# A nanobody against a DUF1318 domain-containing protein

The nanobody covered a largely helical surface of a DUF1318 domain-containing protein from Alphaproteobacteria, where nonpolar side chains lay among charged and polar ones. All structures here were modelled, and each outcome reflects a prediction rather than a measured affinity.

Target sequence: MKRMMALAGVFLLLSAPAMAQNMTPRGWDGLDDAKVQGLVGERYDGYVAPVREDVPQDMLPSIESINNERLERYEAIAERNRLELQAVQGLAGEKLIEMTPEGQYVMPQEGQWVRKNNNSHP

Starting nanobody: QVKLEESGGGLVQAGGSLRLSCAASGSTSEGVMIGWFRQAPGKEREFVADIIQRSSRKYYADSVKGRFTIYRDNYKNTVYLQMNSLKPEDTAVYYCNAFSLSTEDFYWGQGTQVTVSS

A model of the two together, with the target as the first chain:
């Protein structure tokens, strides 16, 4: 029987640690829905972007807010580890694309939106 | 967790070439960035080049662009640094490293000396 002591491994779900809240902007639920609907996706450089021009305009501030928070995190990681910002962005992009559920959009190469599937990684 | 062994350093005349090798062993739970830093005497360790393991995206310090090429042999789990048009300013101990984004941990090799004579 899986104990609620998997609580040690799942405690983030039961108490929103300050770090997790700092990484998930207030528009997080809207972003998840937008990804499911194919309106936004994950880019190779670690940022989200609209897949099409017809994305609802009220999503744009949430996209910008997420990307600004990501940029700040990537900059901090690069500075304290003496890495190039673009390398941190690229590594994050690869991870976020890999974690993207099947059927959602990703941009594994600049300017090339594809739907994620078992064979979608170029 | 990850163990790195460098080889290929040595003495070379200016304008010459060397190829450094970094053999990686051990396990990683995620994609990492494997690359090279270097440290000249009296200076801080500086970034040279890296390659993201799965995508093979490559990034270079400005001082080595066009002269150095990083690449990977997936079958041997080995990363190479081809260094062409070497200058005396490239003289340093070269450290292979692996960087994990999720833990912000570096794994370092022991270093290999590159000496470029004029």
């Amino acid at each position: 029987m899986k104990r609620m002591m998997a609580l040690a491994g799942v405690f983030l779900l039961l108490s929103a640690p300050a770090m997790a809240q700092n990484m998930t902007p207030r528009g997080w639920d809207g972003l998840d829905d937008a990804k499911v609907q194919g309106l936004v996706g994950e880019r190779y450089d670690g940022y989200v972007a609209p897949v099409r021009e017809d994305v609802p305009q009220d999503m744009l501030p949430s996209i910008e807010s997420i990307n600004n928070e990501r940029l700040e995190r990537y900059e901090a990681i690069a500075e304290r580890n003496r890495l190039e910002l673009q390398a941190v962005q690229g590594l994050a992009g690869e991870k976020l694309i890999e974690m993207t559920p099947e059927g959602q959009y990703v941009m594994p190469q600049e300017g090339q939106w594809v739907r994620k599937n078992n064979n979608s990684h170029p | 967790q990850v163990k790195l062994e460098e080889s290929g350093g040595g003495l070379v005349q200016a304008g010459g070439s060397l190829r450094l090798s970094c053999a990686a062993s051990g396990s990683t739970s995620e994609g990492v960035m494997i690359g090279w830093f270097r440290q000249a005497p009296g200076k801080e360790r500086e970034f040279v080049a890296d390659i993201i393991q799965r995508s093979s995206r490559k990034y270079y310090a400005d001082s080595v662009k066009g002269r150095f090429t990083i690449y990977r042999d997936n079958y041997k789990n080995t990363v190479y640094l081809q260094m062409n048009s070497l200058k005396p300013e490239d003289t340093a101990v070269y450290y292979c490293n692996a960087f994990s984004l999720s833990t912000e941990d570096f794994y370092w090799g022991q270093g290999t000396q590159v000496t470029v004579s004029s």

Numbering runs sequentially along each chain, not by an antibody scheme. The target's I77, L83, A87, L91 and A92 formed the nonpolar patch, bordered by R80, N81, E84, Q86, E94, K95 and E98. All substitutions were in the nanobody, and each trial was built on and compared with the current lead, initially the starting design.

1. E104K sent computed binding sharply down. In CDR3, E104 had rested against target I77 and formed a salt bridge with R80. The variant had no reliable pose, but lysine presumably replaced that attraction with repulsion between positive charges.

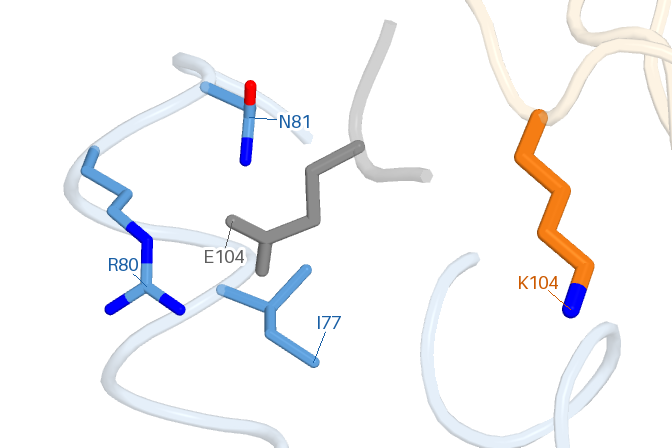
E104K overlaid on the earlier pose, with the old side chain gray, the new one orange and target I77, R80 and N81 blue. These views use one predicted model apiece and draw its polar contacts as dashes; the text follows the consensus of the predictions, so the two can differ.

2. R57Q also ranked far worse. This CDR2 arginine had lain against target Y44, and with glutamine the complex could not be modelled confidently. The shorter side chain may have lost that contact without finding a replacement.

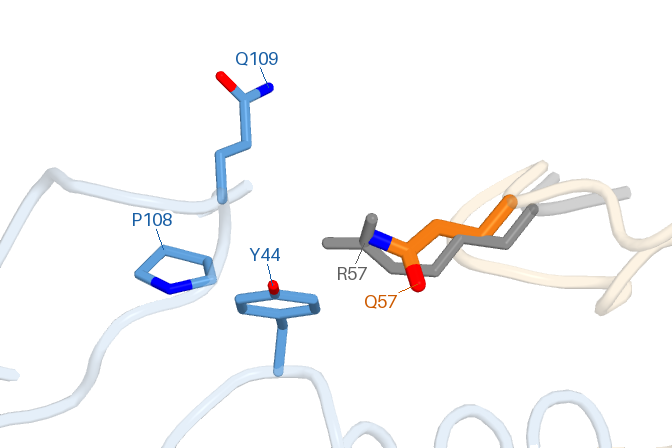
R57Q near target Y44, P108 and Q109.

3. With R54K + E104R, computed binding fell steeply. R54 in CDR2 had packed and made a backbone hydrogen bond with target E94, while pairing with E98. No dependable pose emerged. Lysine preserved the charge at 54, whereas arginine at 104 again put a positive charge where R80 had met a negative one. That reversal was the likelier cause, although the effects were not separated.

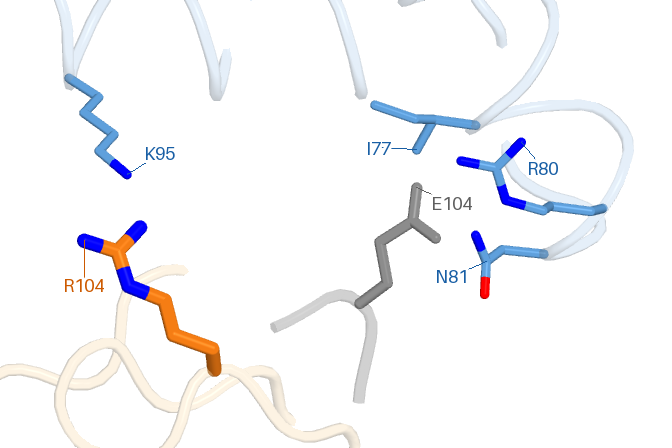
E104R overlaid on the earlier pose, with target I77, R80, N81 and K95.

4. D50Y + Y59F left the ranking essentially unchanged, and the starting design remained the current lead. In CDR2, D50 had only grazed target L83 and A87, and tyrosine found no lasting contact. F59 packed against target Q86 and A87 as Y59 had, suggesting that the hydroxyl was dispensable.

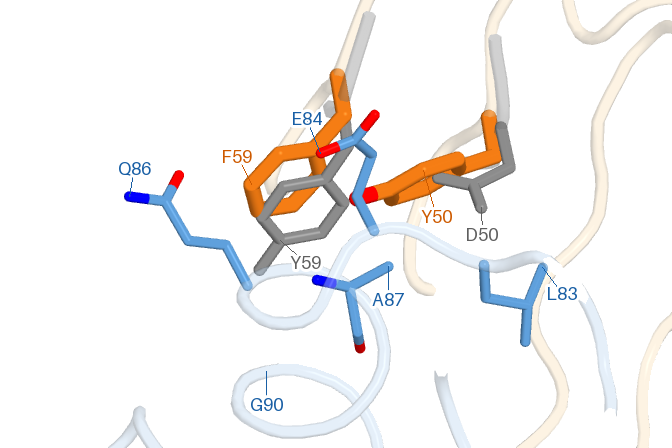
D50Y + Y59F beside target L83, E84, Q86 and A87.

5. F99W ranked worse. Tryptophan at this CDR3 position kept phenylalanine's contacts with target I77, N81, L83 and L91 and added a hydrogen bond to N81. The contacts did not explain the decline, though the larger ring may have fitted less comfortably.

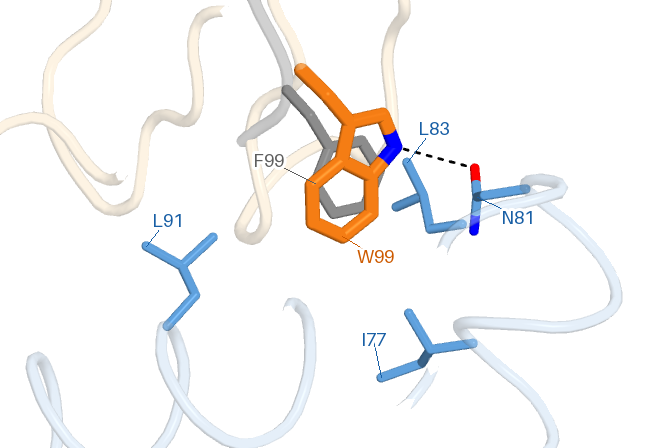
F99W among target I77, N81, L83 and L91.

6. Computed binding dropped a long way with G31R + R54Y, and the pose became uncertain. G31 in CDR1 had just brushed target L91, so arginine may have crowded that spot. Tyrosine at 54 removed the charge that had paired with target E98. Either change could have been responsible.

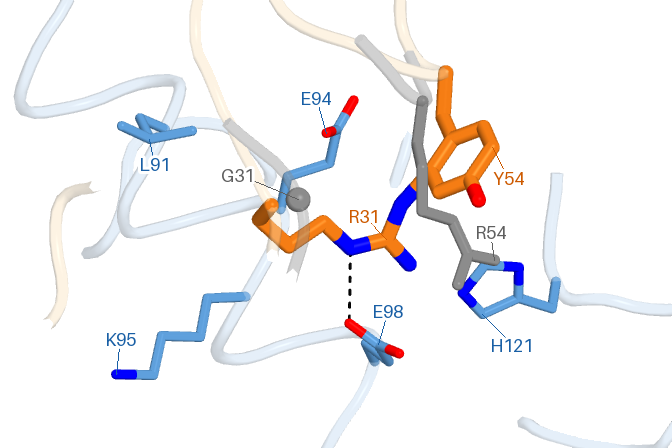
G31R + R54Y near target L91, E94, K95 and E98.

7. R57Y ranked better and became the current lead. Whereas arginine had contacted target Y44, tyrosine lay on Q86 and A87, displacing the nanobody's Y59 from them. A broad ring plausibly covered this edge of the patch better than arginine or glutamine could. Meanwhile, the backbone hydrogen bond to target E94 passed from nanobody S55 to G31, and nanobody E30 came against target E98 despite their like charges.

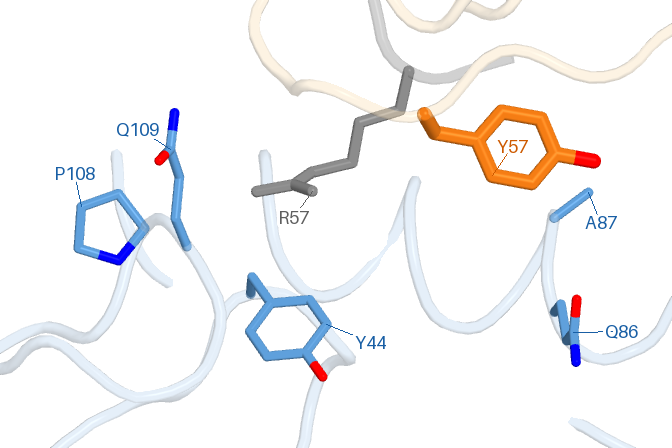
R57Y with target Y44, Q86 and A87.

8. L101F brought computed binding far down. The CDR3 leucine had nestled against target I77, L91 and A92, and phenylalanine yielded no trustworthy pose. Both are hydrophobic, so the bulk and flat shape of the ring were the probable difficulty.

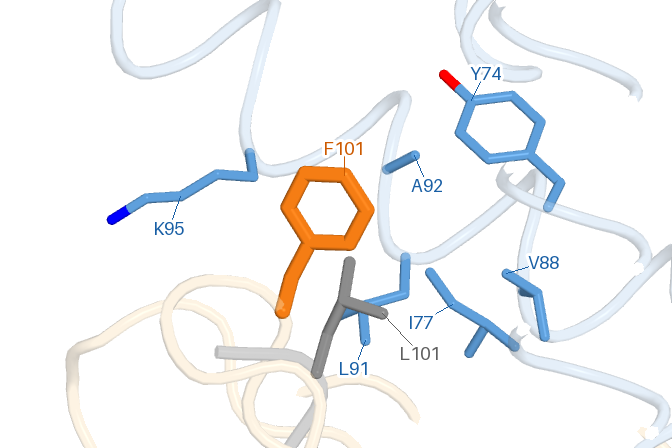
L101F among target I77, V88, L91 and A92.

9. S55T + L101F likewise ranked much worse, with no well-defined complex. S55 in CDR2 had made only glancing contact with target E94. Since replacing L101 on the nonpolar patch had been costly by itself, little could be inferred about threonine.

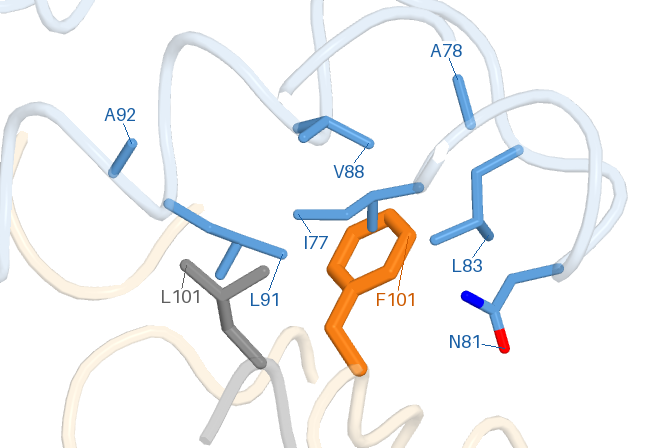
L101F overlaid on the earlier pose, with target I77, V88, L91 and A92.

10. For S102P, computed binding went down heavily and the binding geometry was left in doubt. S102 had scarcely reached target K95, so lost contact explained little. Proline restricts the backbone and lacks an amide hydrogen, and it may have distorted CDR3 between L101 and E104.

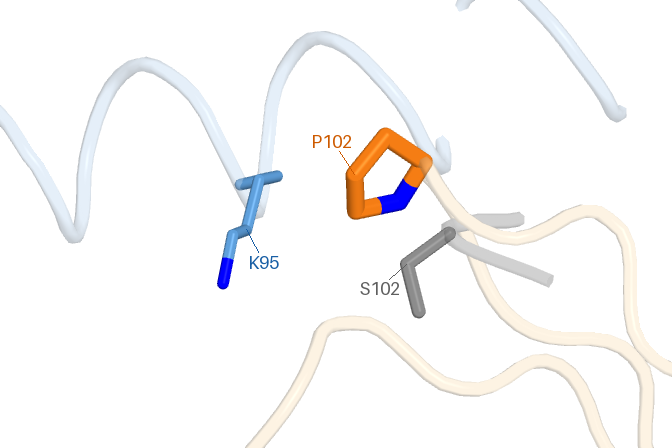
S102P near target K95.

11. M33L + I52L raised computed binding, and this variant became the current lead. In CDR1, M33 had contacted target A87 and L91, whereas L33 contacted L83 and A87. In CDR2, L52 kept isoleucine's packing on target G90 and L91. The backbone hydrogen bond to target E94 returned from nanobody G31 to S55, and nanobody E30 drew away from target E98. A closer nonpolar fit or relief of that repulsion may have helped, but neither substitution was tested alone.

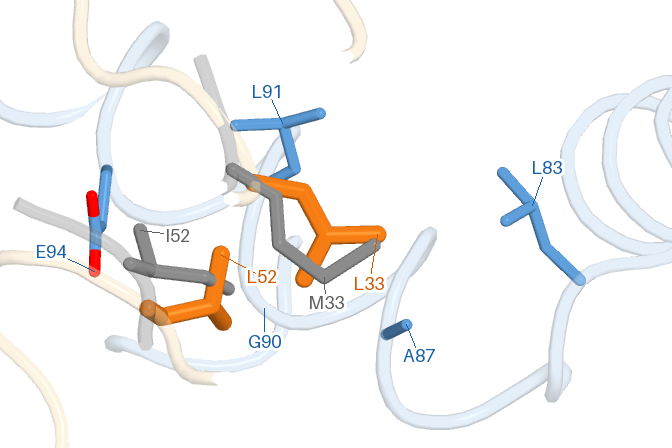
M33L + I52L against target L83, A87, G90 and L91.

12. S55T + L101F, repeated on the new lead, ranked far worse. T55 kept the backbone hydrogen bond to target E94 and added further hydrogen bonding and packing there. F101 retained leucine's partners and also reached target Y74 and V88. However, nanobody Y57 gave up target Q86 and A87 to Y59, suggesting that the ring at 101 may have been accommodated by shifting the interface.

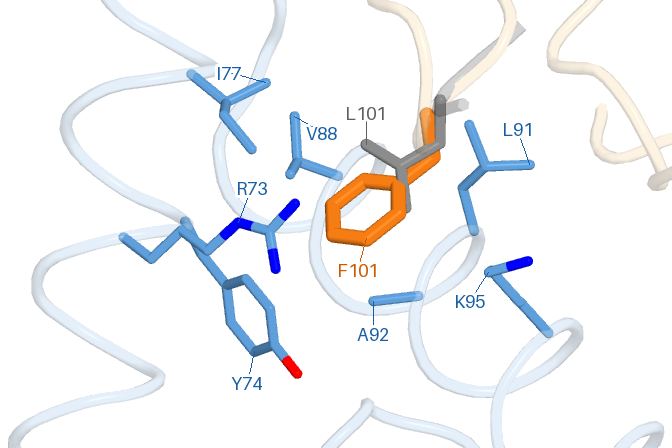
L101F with target Y74, I77, V88, L91 and A92.

13. S56G lowered computed binding greatly. Neither serine nor glycine at this CDR2 position held a steady contact with the target, but the neighbouring Y57 lost its packing on target A87. The effect was probably indirect, with glycine loosening the loop that presented the tyrosine.

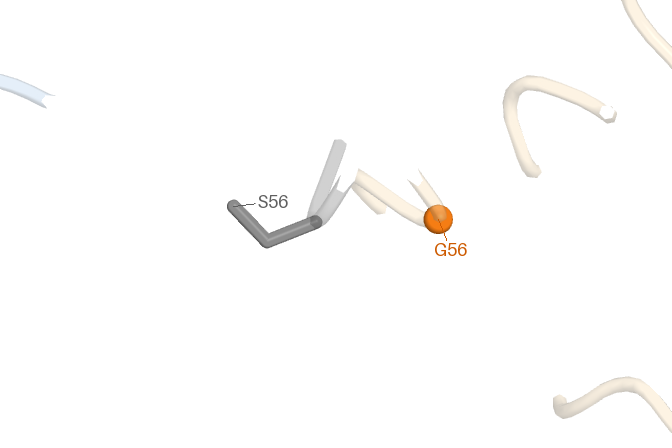
S56G, with the old binder overlaid on the new pose and no target residue close enough to draw.

14. The reversion Y57R ranked worse. Arginine left target Q86 and A87, returned to Y44 and hydrogen-bonded to the backbone of P108, while nanobody Y59 moved from target E84 into the vacated place. Those contacts apparently did not make up for the tyrosine, in agreement with trial 7.

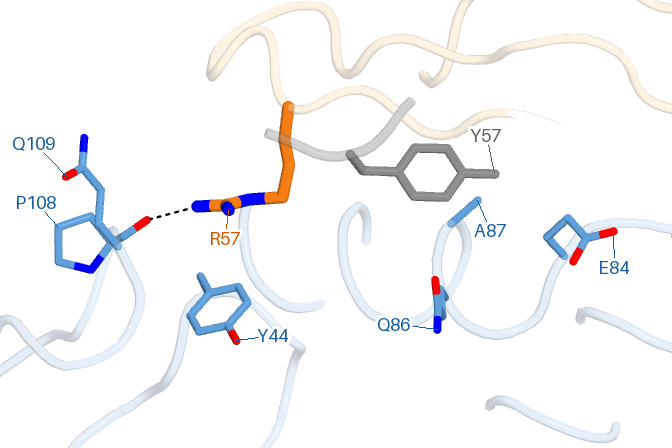
Y57R with target Y44, Q86, A87 and P108.

15. F99D caused a large fall in computed binding, and no convincing pose was found. In the current lead, F99 packed against target N81, L83 and L91. Aspartate would have removed the ring and placed a charge against leucines, which offer nothing to replace its surrounding water.

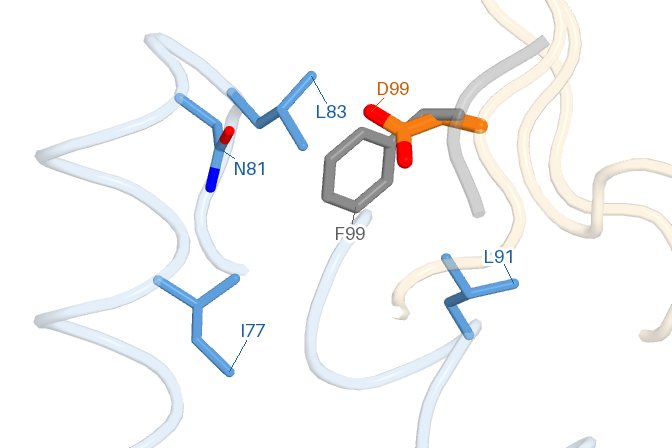
F99D overlaid on the earlier pose, with target I77, N81, L83 and L91.

16. S56G + L101F ranked far worse, as each substitution had separately. G56 came marginally into contact with target E94, and F101 spread beyond leucine's partners to target R73, Y74 and V88. Nanobody Y57 lost Q86 and A87, and R54 lost its packing on E94. Once more, wider contact at 101 accompanied disruption in CDR2.

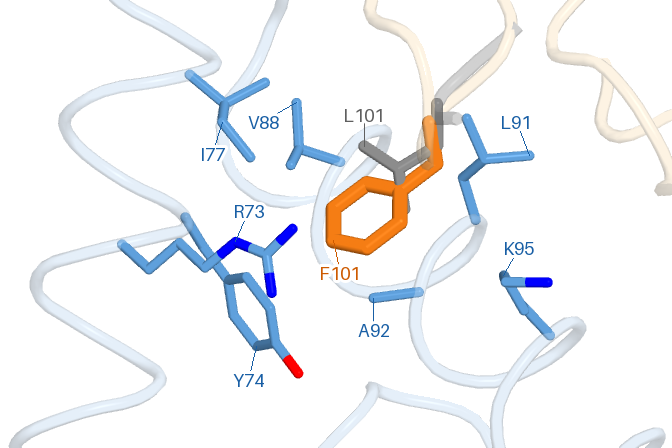
L101F with target R73, Y74, I77, V88, L91 and A92.

The best design overall came from trial 11 and carried M33L + I52L + R57Y. It ranked far better than the start, and its interface was predicted with confidence.

Final nanobody: QVKLEESGGGLVQAGGSLRLSCAASGSTSEGVLIGWFRQAPGKEREFVADILQRSSYKYYADSVKGRFTIYRDNYKNTVYLQMNSLKPEDTAVYYCNAFSLSTEDFYWGQGTQVTVSS

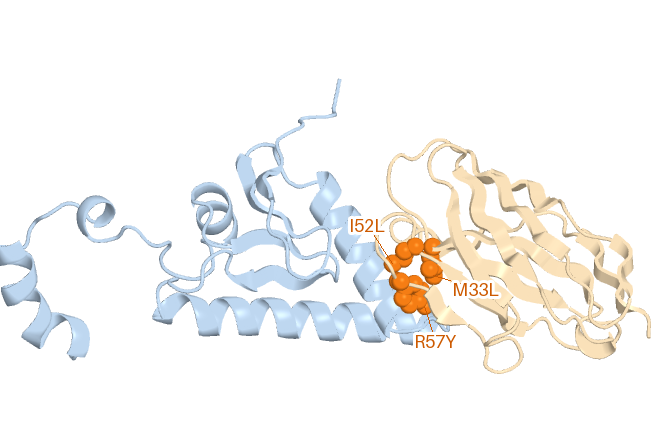
The final complex, with the target pale blue, the nanobody pale orange and the side chains that differ from the start as orange spheres.

For this target, the predictions favored closely fitted hydrophobic side chains on the central patch: phenylalanine at nanobody position 99 against N81, L83 and L91, leucine at 101 against I77, L91 and A92, and the leucine pair at 33 and 52 across L83, A87, G90 and L91. The nanobody's F106 also covered N81 and L83 but was never varied. At the rim, they favored tyrosine at 57 on target Q86 and A87, and glutamate at 104, which paired with target R80 and hydrogen-bonded to N81. Nanobody R54 and S55 held target E94, although neither was changed alone.

The predictions argued against larger side chains at nanobody positions 99 and 101, aspartate at 99, positive charge at 104, glutamine at 57, and glycine at 56 or proline at 102, where loop shape probably mattered. Extra contacts did not by themselves improve computed binding.